The target is a Weeksellaceae protein containing a co-chaperone DjlA N-terminal domain. Its binding site combines an acidic loop, neighbouring helices that expose both nonpolar and charged side chains, and a second short loop. The binder is a 66-residue minibinder that approaches with helix 1, helix 3 and the loop leading into helix 3.

Target sequence: MQKSNKPIAGYHLLMILSSVDDDFSPEEGMKIQEYLAEEFPFYMDLDDELDIIASLPKTQWQSHFDFHAQCFLEDSTEKERLKFVQFAKSLIKADDSVADVEHDYYTRLKKIWNI

Starting binder: DRRRQRKIRRLMRHLYRWGLRQGLDDADVIRAIEIAWNQFIADPDGGSPFVVLFALIQRLERIKNQ

Predicted structure:
Amino acid sequence: MQKSNKPIAGYHLLMILSSVDDDFSPEEGMKIQEYLAEEFPFYMDLDDELDIIASLPKTQWQSHFDFHAQCFLEDSTEKERLKFVQFAKSLIKADDSVADVEHDYYTRLKKIWNI
Amino acid sequence: DRRRQRKIRRLMRHLYRWGLRQGLDDADVIRAIEIAWNQFIADPDGGSPFVVLFALIQRLERIKNQ
Repeated sequence: MQKSNKPIAGYHLLMILSSVDDDFSPEEGMKIQEYLAEEFPFYMDLDDELDIIASLPKTQWQSHFDFHAQCFLEDSTEKERLKFVQFAKSLIKADDSVADVEHDYYTRLKKIWNI
Repeated sequence: DRRRQRKIRRLMRHLYRWGLRQGLDDADVIRAIEIAWNQFIADPDGGSPFVVLFALIQRLERIKNQ
């Protein structure tokens, strides 16, 4: 897996979280891109990152998520991680059948970051 | 499975409408849907078809705006 910096790692984390239950909407995709552009004001060419996520086998989603969670941890402050988690929580749908998987990934992220 | 295919078709209709709202031509969006669907049918465990379709629509939007 390719090492990533904070905004790229964040993109991978949020896109996986929002798509893990097969209930992804383009509004969520645009919301994620807007959040990252506002919080990390560096130019990012996300086409390549989106292609990586789009081709990712489902068997690799958890390990891919863990890898980028570690990358983000190594490149971020605690305040950035807390704000990130607040935004990530806002992406979780309240639907009973799909919310369990999204909530599991959200909880996993908090455990990896010890928050 | 048949339930997963129904969900994916629902999401593709949503993304079709989204593509039109982005100003994309109907034929281009339909072509993107065909590509994403054919990839899913060929390898249902290879990735996320809705992320594939989102990626295709995003690329089409960038090309149109160049």

All structures and outcomes here are computed predictions, with no experiment behind them. Each round makes one edit to the binder and compares it with the baseline, the best design so far.

## Round 1: R59->Y

Binder R59, on helix 3, forms a salt bridge with target D51. With R59->Y in place, the target is predicted to be engaged worse than by the baseline. The variant has no reliable pose, but a neutral ring cannot replace a charge pair, which probably explains the loss. R59 stays.

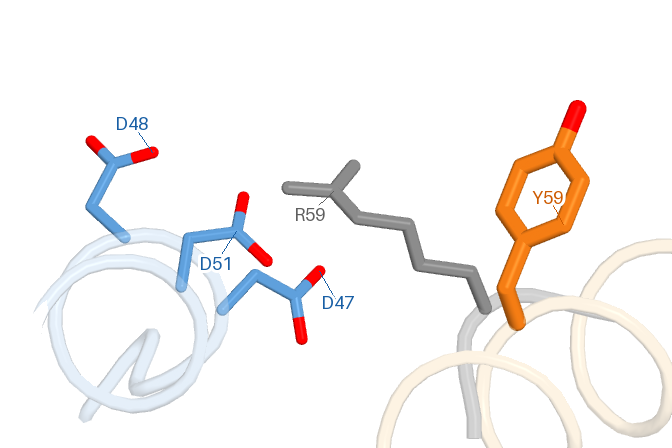
R59->Y near target D47, D48 and D51, with the old side chain gray, the new one orange and target residues blue. Only one of the repeated predictions is pictured each time, with dashes for its possible hydrogen bonds; the text follows the consensus of the predictions, so the two can differ.

## Round 2: V51->Y

Binder V51, on helix 3, rests against target I53 and A54. Predicted affinity falls with V51->Y, so valine stays. The new contacts are uncertain; a long phenolic side chain may not fit where the compact valine sits.

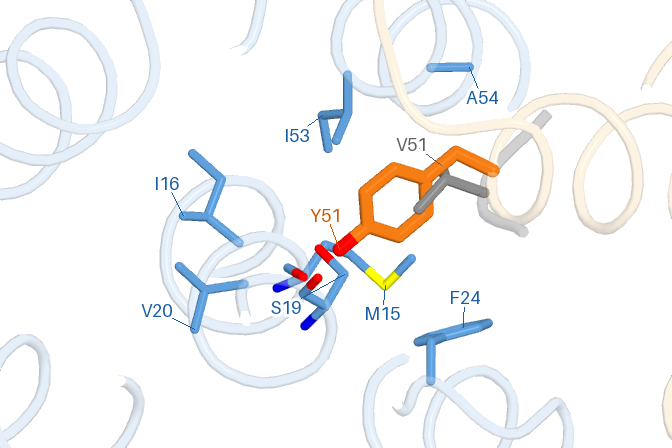
V51->Y laid onto the earlier design's pose, with target residues including M15, F24, I53 and A54.

## Round 3: A55->W

One helical turn along, binder A55 touches target L50. Set against the baseline, A55->W is computed to bind worse and is dropped. The model cannot place the variant with confidence. Plausibly, a gap suited to a methyl group has no room for an indole.

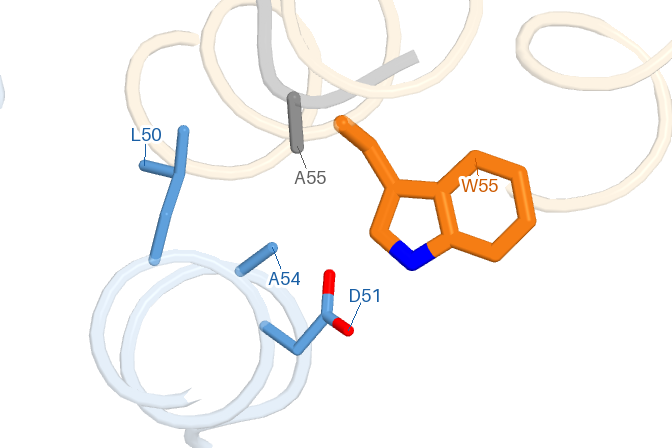
A55->W laid onto the earlier design's pose, beside target L50, D51 and A54.

## Round 4: F54->L

Binder F54, on helix 3, lies among target M15, F24, P26, G29, M30 and L50. In the F54->L variant, predicted recognition of the target is far poorer, and no dependable pose emerges. Leucine is also hydrophobic, so this pocket seems to need the size and flat shape of the ring as well. F54 stays.

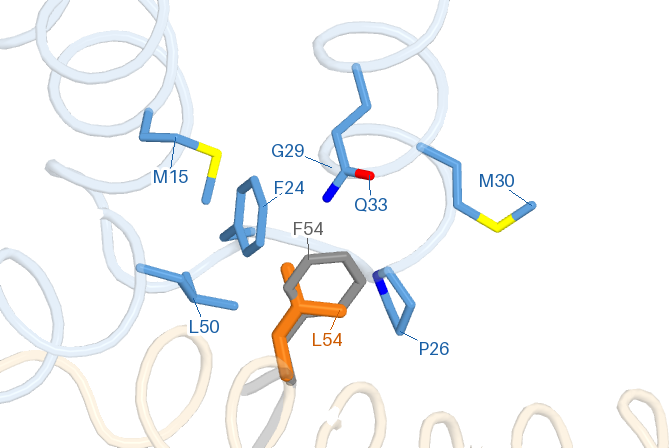
F54->L among target M15, F24, P26, G29, M30, Q33 and L50.

## Round 5: A55->Y

This edit puts a phenolic ring on binder A55, the neighbour of target L50. With A55->Y in place, modelled engagement is weaker than the baseline's, and the starting design still stands. The geometry is unresolved, though crowding would account for both tyrosine and tryptophan.

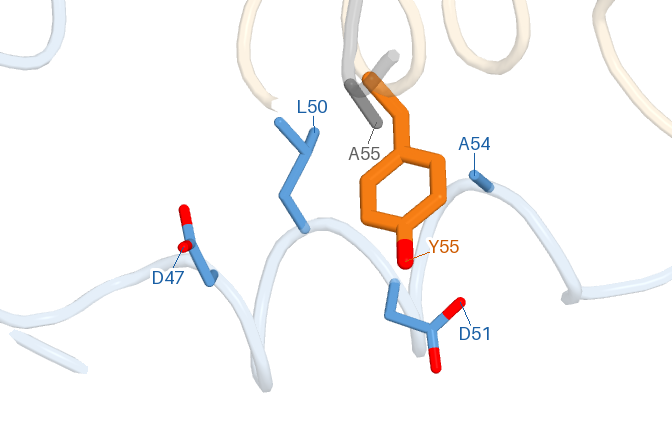
A55->Y beside target D47, L50, D51 and A54.

## Round 6: W18->M

On helix 1, binder W18 covers target P26 and M30. Expected affinity is compromised by W18->M, so tryptophan stays. There is no trustworthy pose to inspect, but a thin, flexible methionine likely covers this patch less well than a broad ring, a common partner for proline.

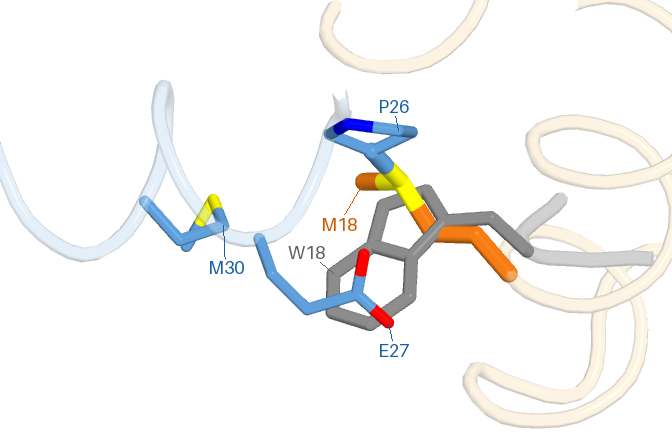
W18->M near target P26, E27 and M30.

## Round 7: G47->P

Binder G47, in the loop before helix 3, only grazes target L56 and K58. Compared with the baseline, G47->P is predicted to bind better, and it is carried forward.

Proline lies against target A54, S55, L56 and P57, while binder G46 gains a backbone-to-backbone hydrogen bond with target K58. The ring probably helps in two ways: it supplies packing surface, and it restricts a flexible loop to a shape that suits the target.

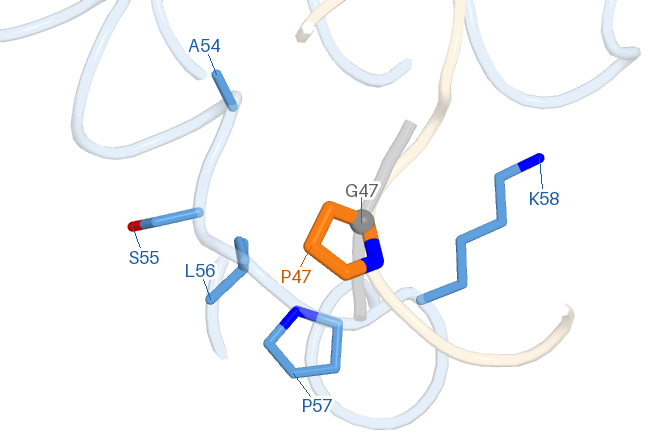
G47->P beside target A54, S55, L56, P57 and K58.

## Round 8: P47->I

Binder P47 now meets the target from A54 to P57. In the P47->I variant, computed recognition is far poorer, with no settled pose. Isoleucine offers nonpolar surface without tying down the backbone, which suggests that proline's shape matters more than hydrophobicity alone. P47 stays.

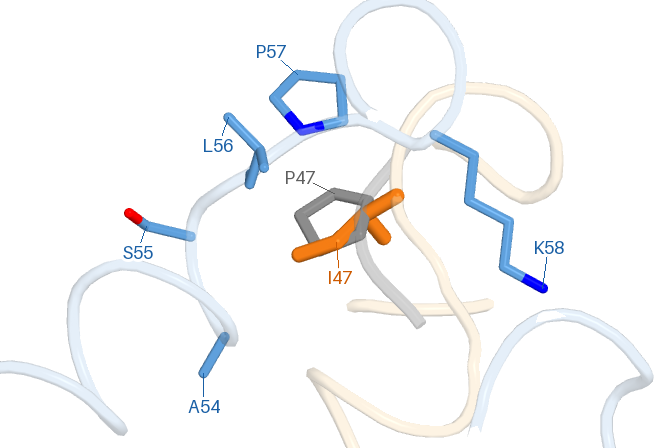
P47->I laid onto the earlier design's pose, along target A54 to K58.

## Round 9: A55->T

Binder A55 still contacts target L50 in this baseline. With A55->T in place, the target is predicted to be engaged far worse, and the edit is dropped. Its contacts cannot be read reliably. Threonine is only modestly larger, but it is polar and branches next to the backbone, which may disturb both close packing and the helix.

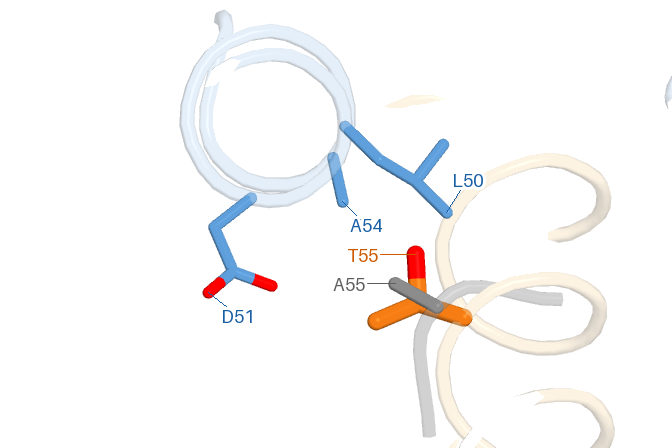
A55->T near target L50, D51 and A54.

## Round 10: A55->Q

Here a long, flexible amide replaces the methyl group that binder A55 presents to target L50. Predicted affinity drops sharply with A55->Q, and the pose is again uncertain. Glutamine is comfortable in helices, so lack of space is the simplest inference covering all four replacements. Alanine stays.

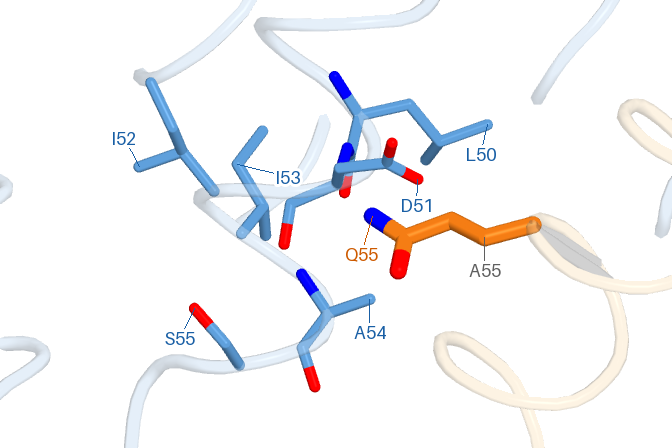
A55->Q laid onto the earlier design's pose, along target L50 to S55.

## Round 11: Q58->F

Binder Q58, on helix 3, hydrogen-bonds to target Q33 in the starting design but leans on target L50 in the current baseline. Against that baseline, Q58->F is computed to bind worse and is set aside.

The ring reaches target M30, Q33 and L50, so touching more residues does not guarantee a better interface. The contacts alone do not explain the loss, though this partly polar spot may prefer an amide.

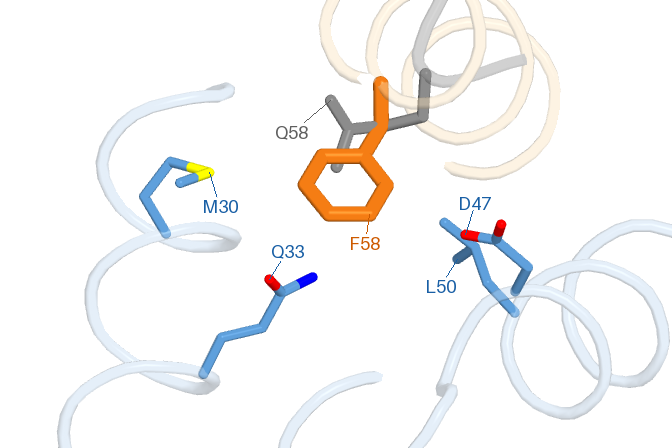
Q58->F among target M30, Q33, D47 and L50.

## Round 12: E61->L

Binder E61, on helix 3, makes no lasting contact with the target. In the E61->L variant, predicted recognition is better, and this becomes the baseline.

Leucine has no steady partner on the target either, so direct contacts offer no explanation. It may stabilize the helix, or removing a negative charge may ease the approach to an acidic surface.

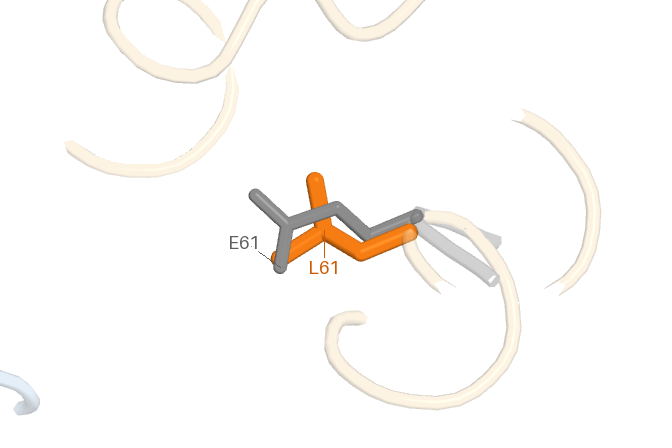
E61->L, with no target residue close enough to be drawn.

## Round 13: G46->L

In the binder's loop, G46 shares a backbone hydrogen bond with target K58. With G46->L in place, modelled engagement is far worse, and the variant cannot be positioned reliably. Glycine reaches backbone angles that other residues resist, and the loop may need them to present this bond. G46 stays.

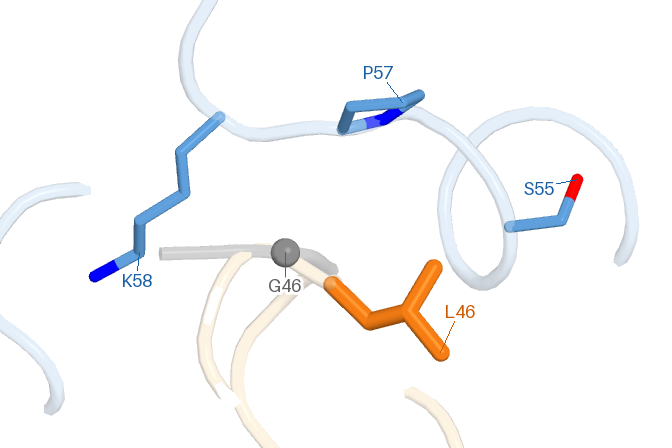
G46->L near target S55, P57 and K58.

## Round 14: L11->M

Binder L11, on helix 1, lightly brushes target D22, D23 and F24. Expected affinity is essentially unaltered by L11->M, so the baseline keeps leucine. Methionine settles against target F24 and S25, and binder D45 gains a backbone hydrogen bond with target K58. These additions bring no clear benefit, perhaps because ordering a flexible side chain has a cost.

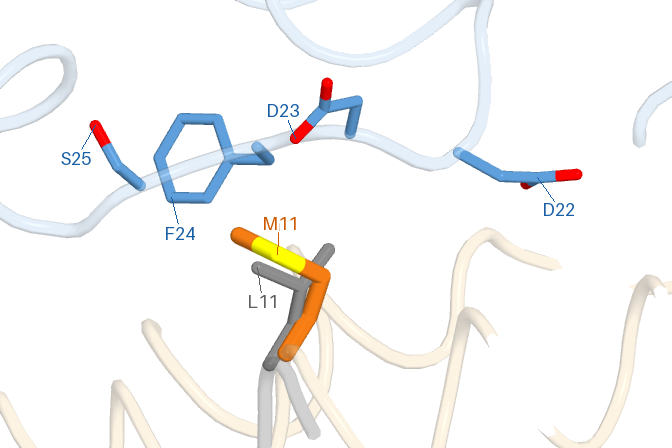
L11->M beside target D22, D23, F24 and S25.

## Round 15: Q58->N

This edit shortens binder Q58, which rests on target L50, by one methylene. Q58->N and the baseline come out about equal in predicted binding, and glutamine stays.

Asparagine retains the contact with target L50 and hydrogen-bonds to target D47, while binder R59 gains a salt bridge with target D48. Such polar bonds compete with water, which may be why they add little.

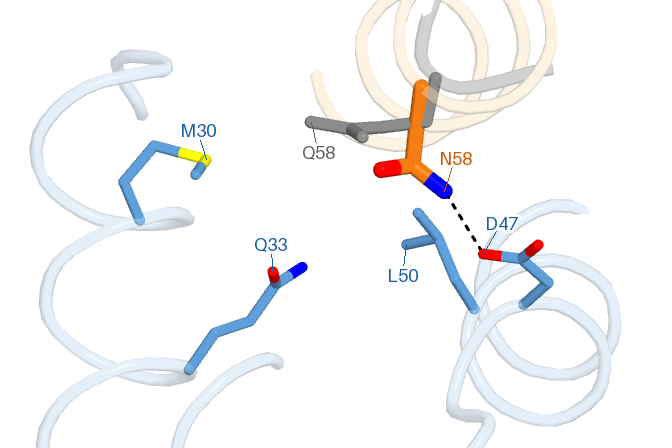
Q58->N among target M30, Q33, D47 and L50.

## Round 16: F50->L

Early in helix 3, binder F50 presses against target D22 and F24. In the F50->L variant, predicted recognition is far better, and the edit joins the baseline.

Leucine touches the same target residues, so its partners do not explain the gain. A smaller aliphatic side chain may sit more easily beside the acidic loop and let the binder settle. Binder D45 also gains a backbone hydrogen bond with target K58, but that bond appears in round 14 without a clear benefit.

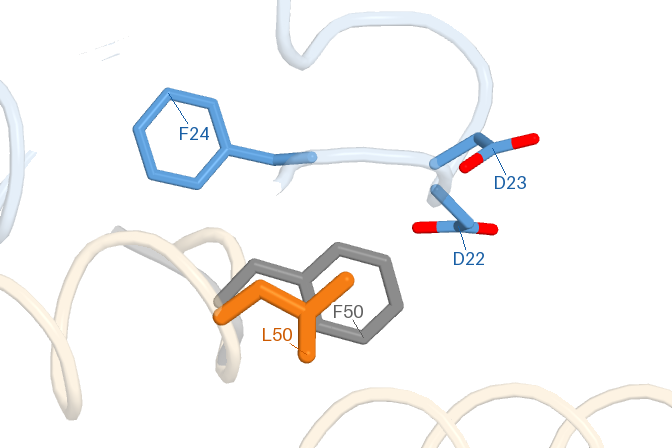
F50->L beside target D22, D23 and F24.

## Round 17: D45->E

Binder D45, in the loop, now bonds backbone to backbone with target K58. With D45->E in place, the target is predicted to be engaged about as well as by the baseline, so aspartate stays. The longer glutamate keeps the bond and adds a salt bridge to the same lysine. Restraining two mobile, well-hydrated side chains may cancel the attraction.

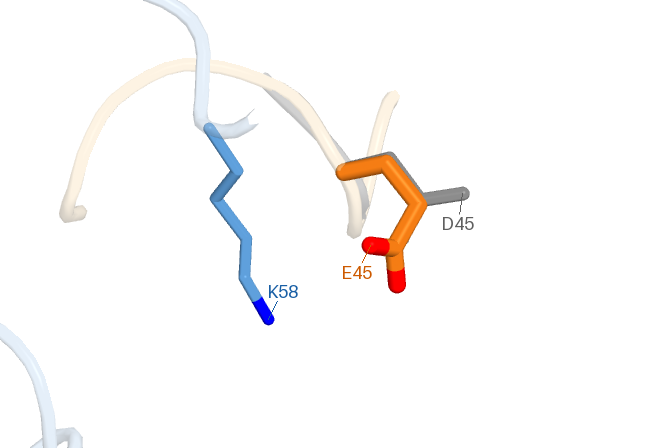
D45->E beside target K58.

## What the target asks of a binder

The best design of the series carries G47->P/F50->L/E61->L. It is predicted to bind far better than the start, and its interface is modelled with confidence.

Final binder: DRRRQRKIRRLMRHLYRWGLRQGLDDADVIRAIEIAWNQFIADPDGPSPLVVLFALIQRLLRIKNQ

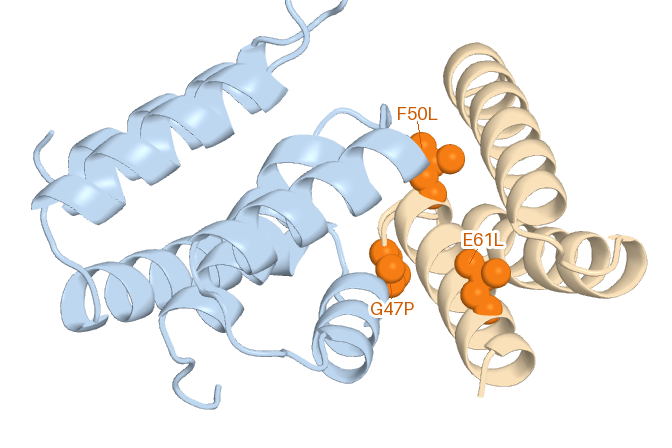
The whole final complex, with the target pale blue, the binder pale orange and the side chains that differ from the start as orange spheres.

The predictions favor aromatic side chains at binder 54 and 18, one in the pocket lined by target M15, F24, P26 and L50, the other over target P26 and M30. Nearby they favor smaller nonpolar residues: leucine at binder 50, valine at 51 and alanine at 55. In the binder's loop they favor G46 followed by P47, which packs along target A54 to P57 while the preceding backbone bonds to target K58.

Around this core, binder R4, R21, R59 and R62 pair with target D22, E27, D51 and D47, respectively, although only R59 is tested by an edit. Either amide serves at binder 58, and leucine is preferred to glutamate at 61, apparently for an indirect reason.

The predictions argue against enlarging binder 51 or 55, placing phenylalanine at 50 or 58, giving up the rings at 18 and 54 or the charge at 59, and replacing the loop's glycine or proline. Overall, they favor a close fit of side-chain size and loop shape more than extra polar bonds.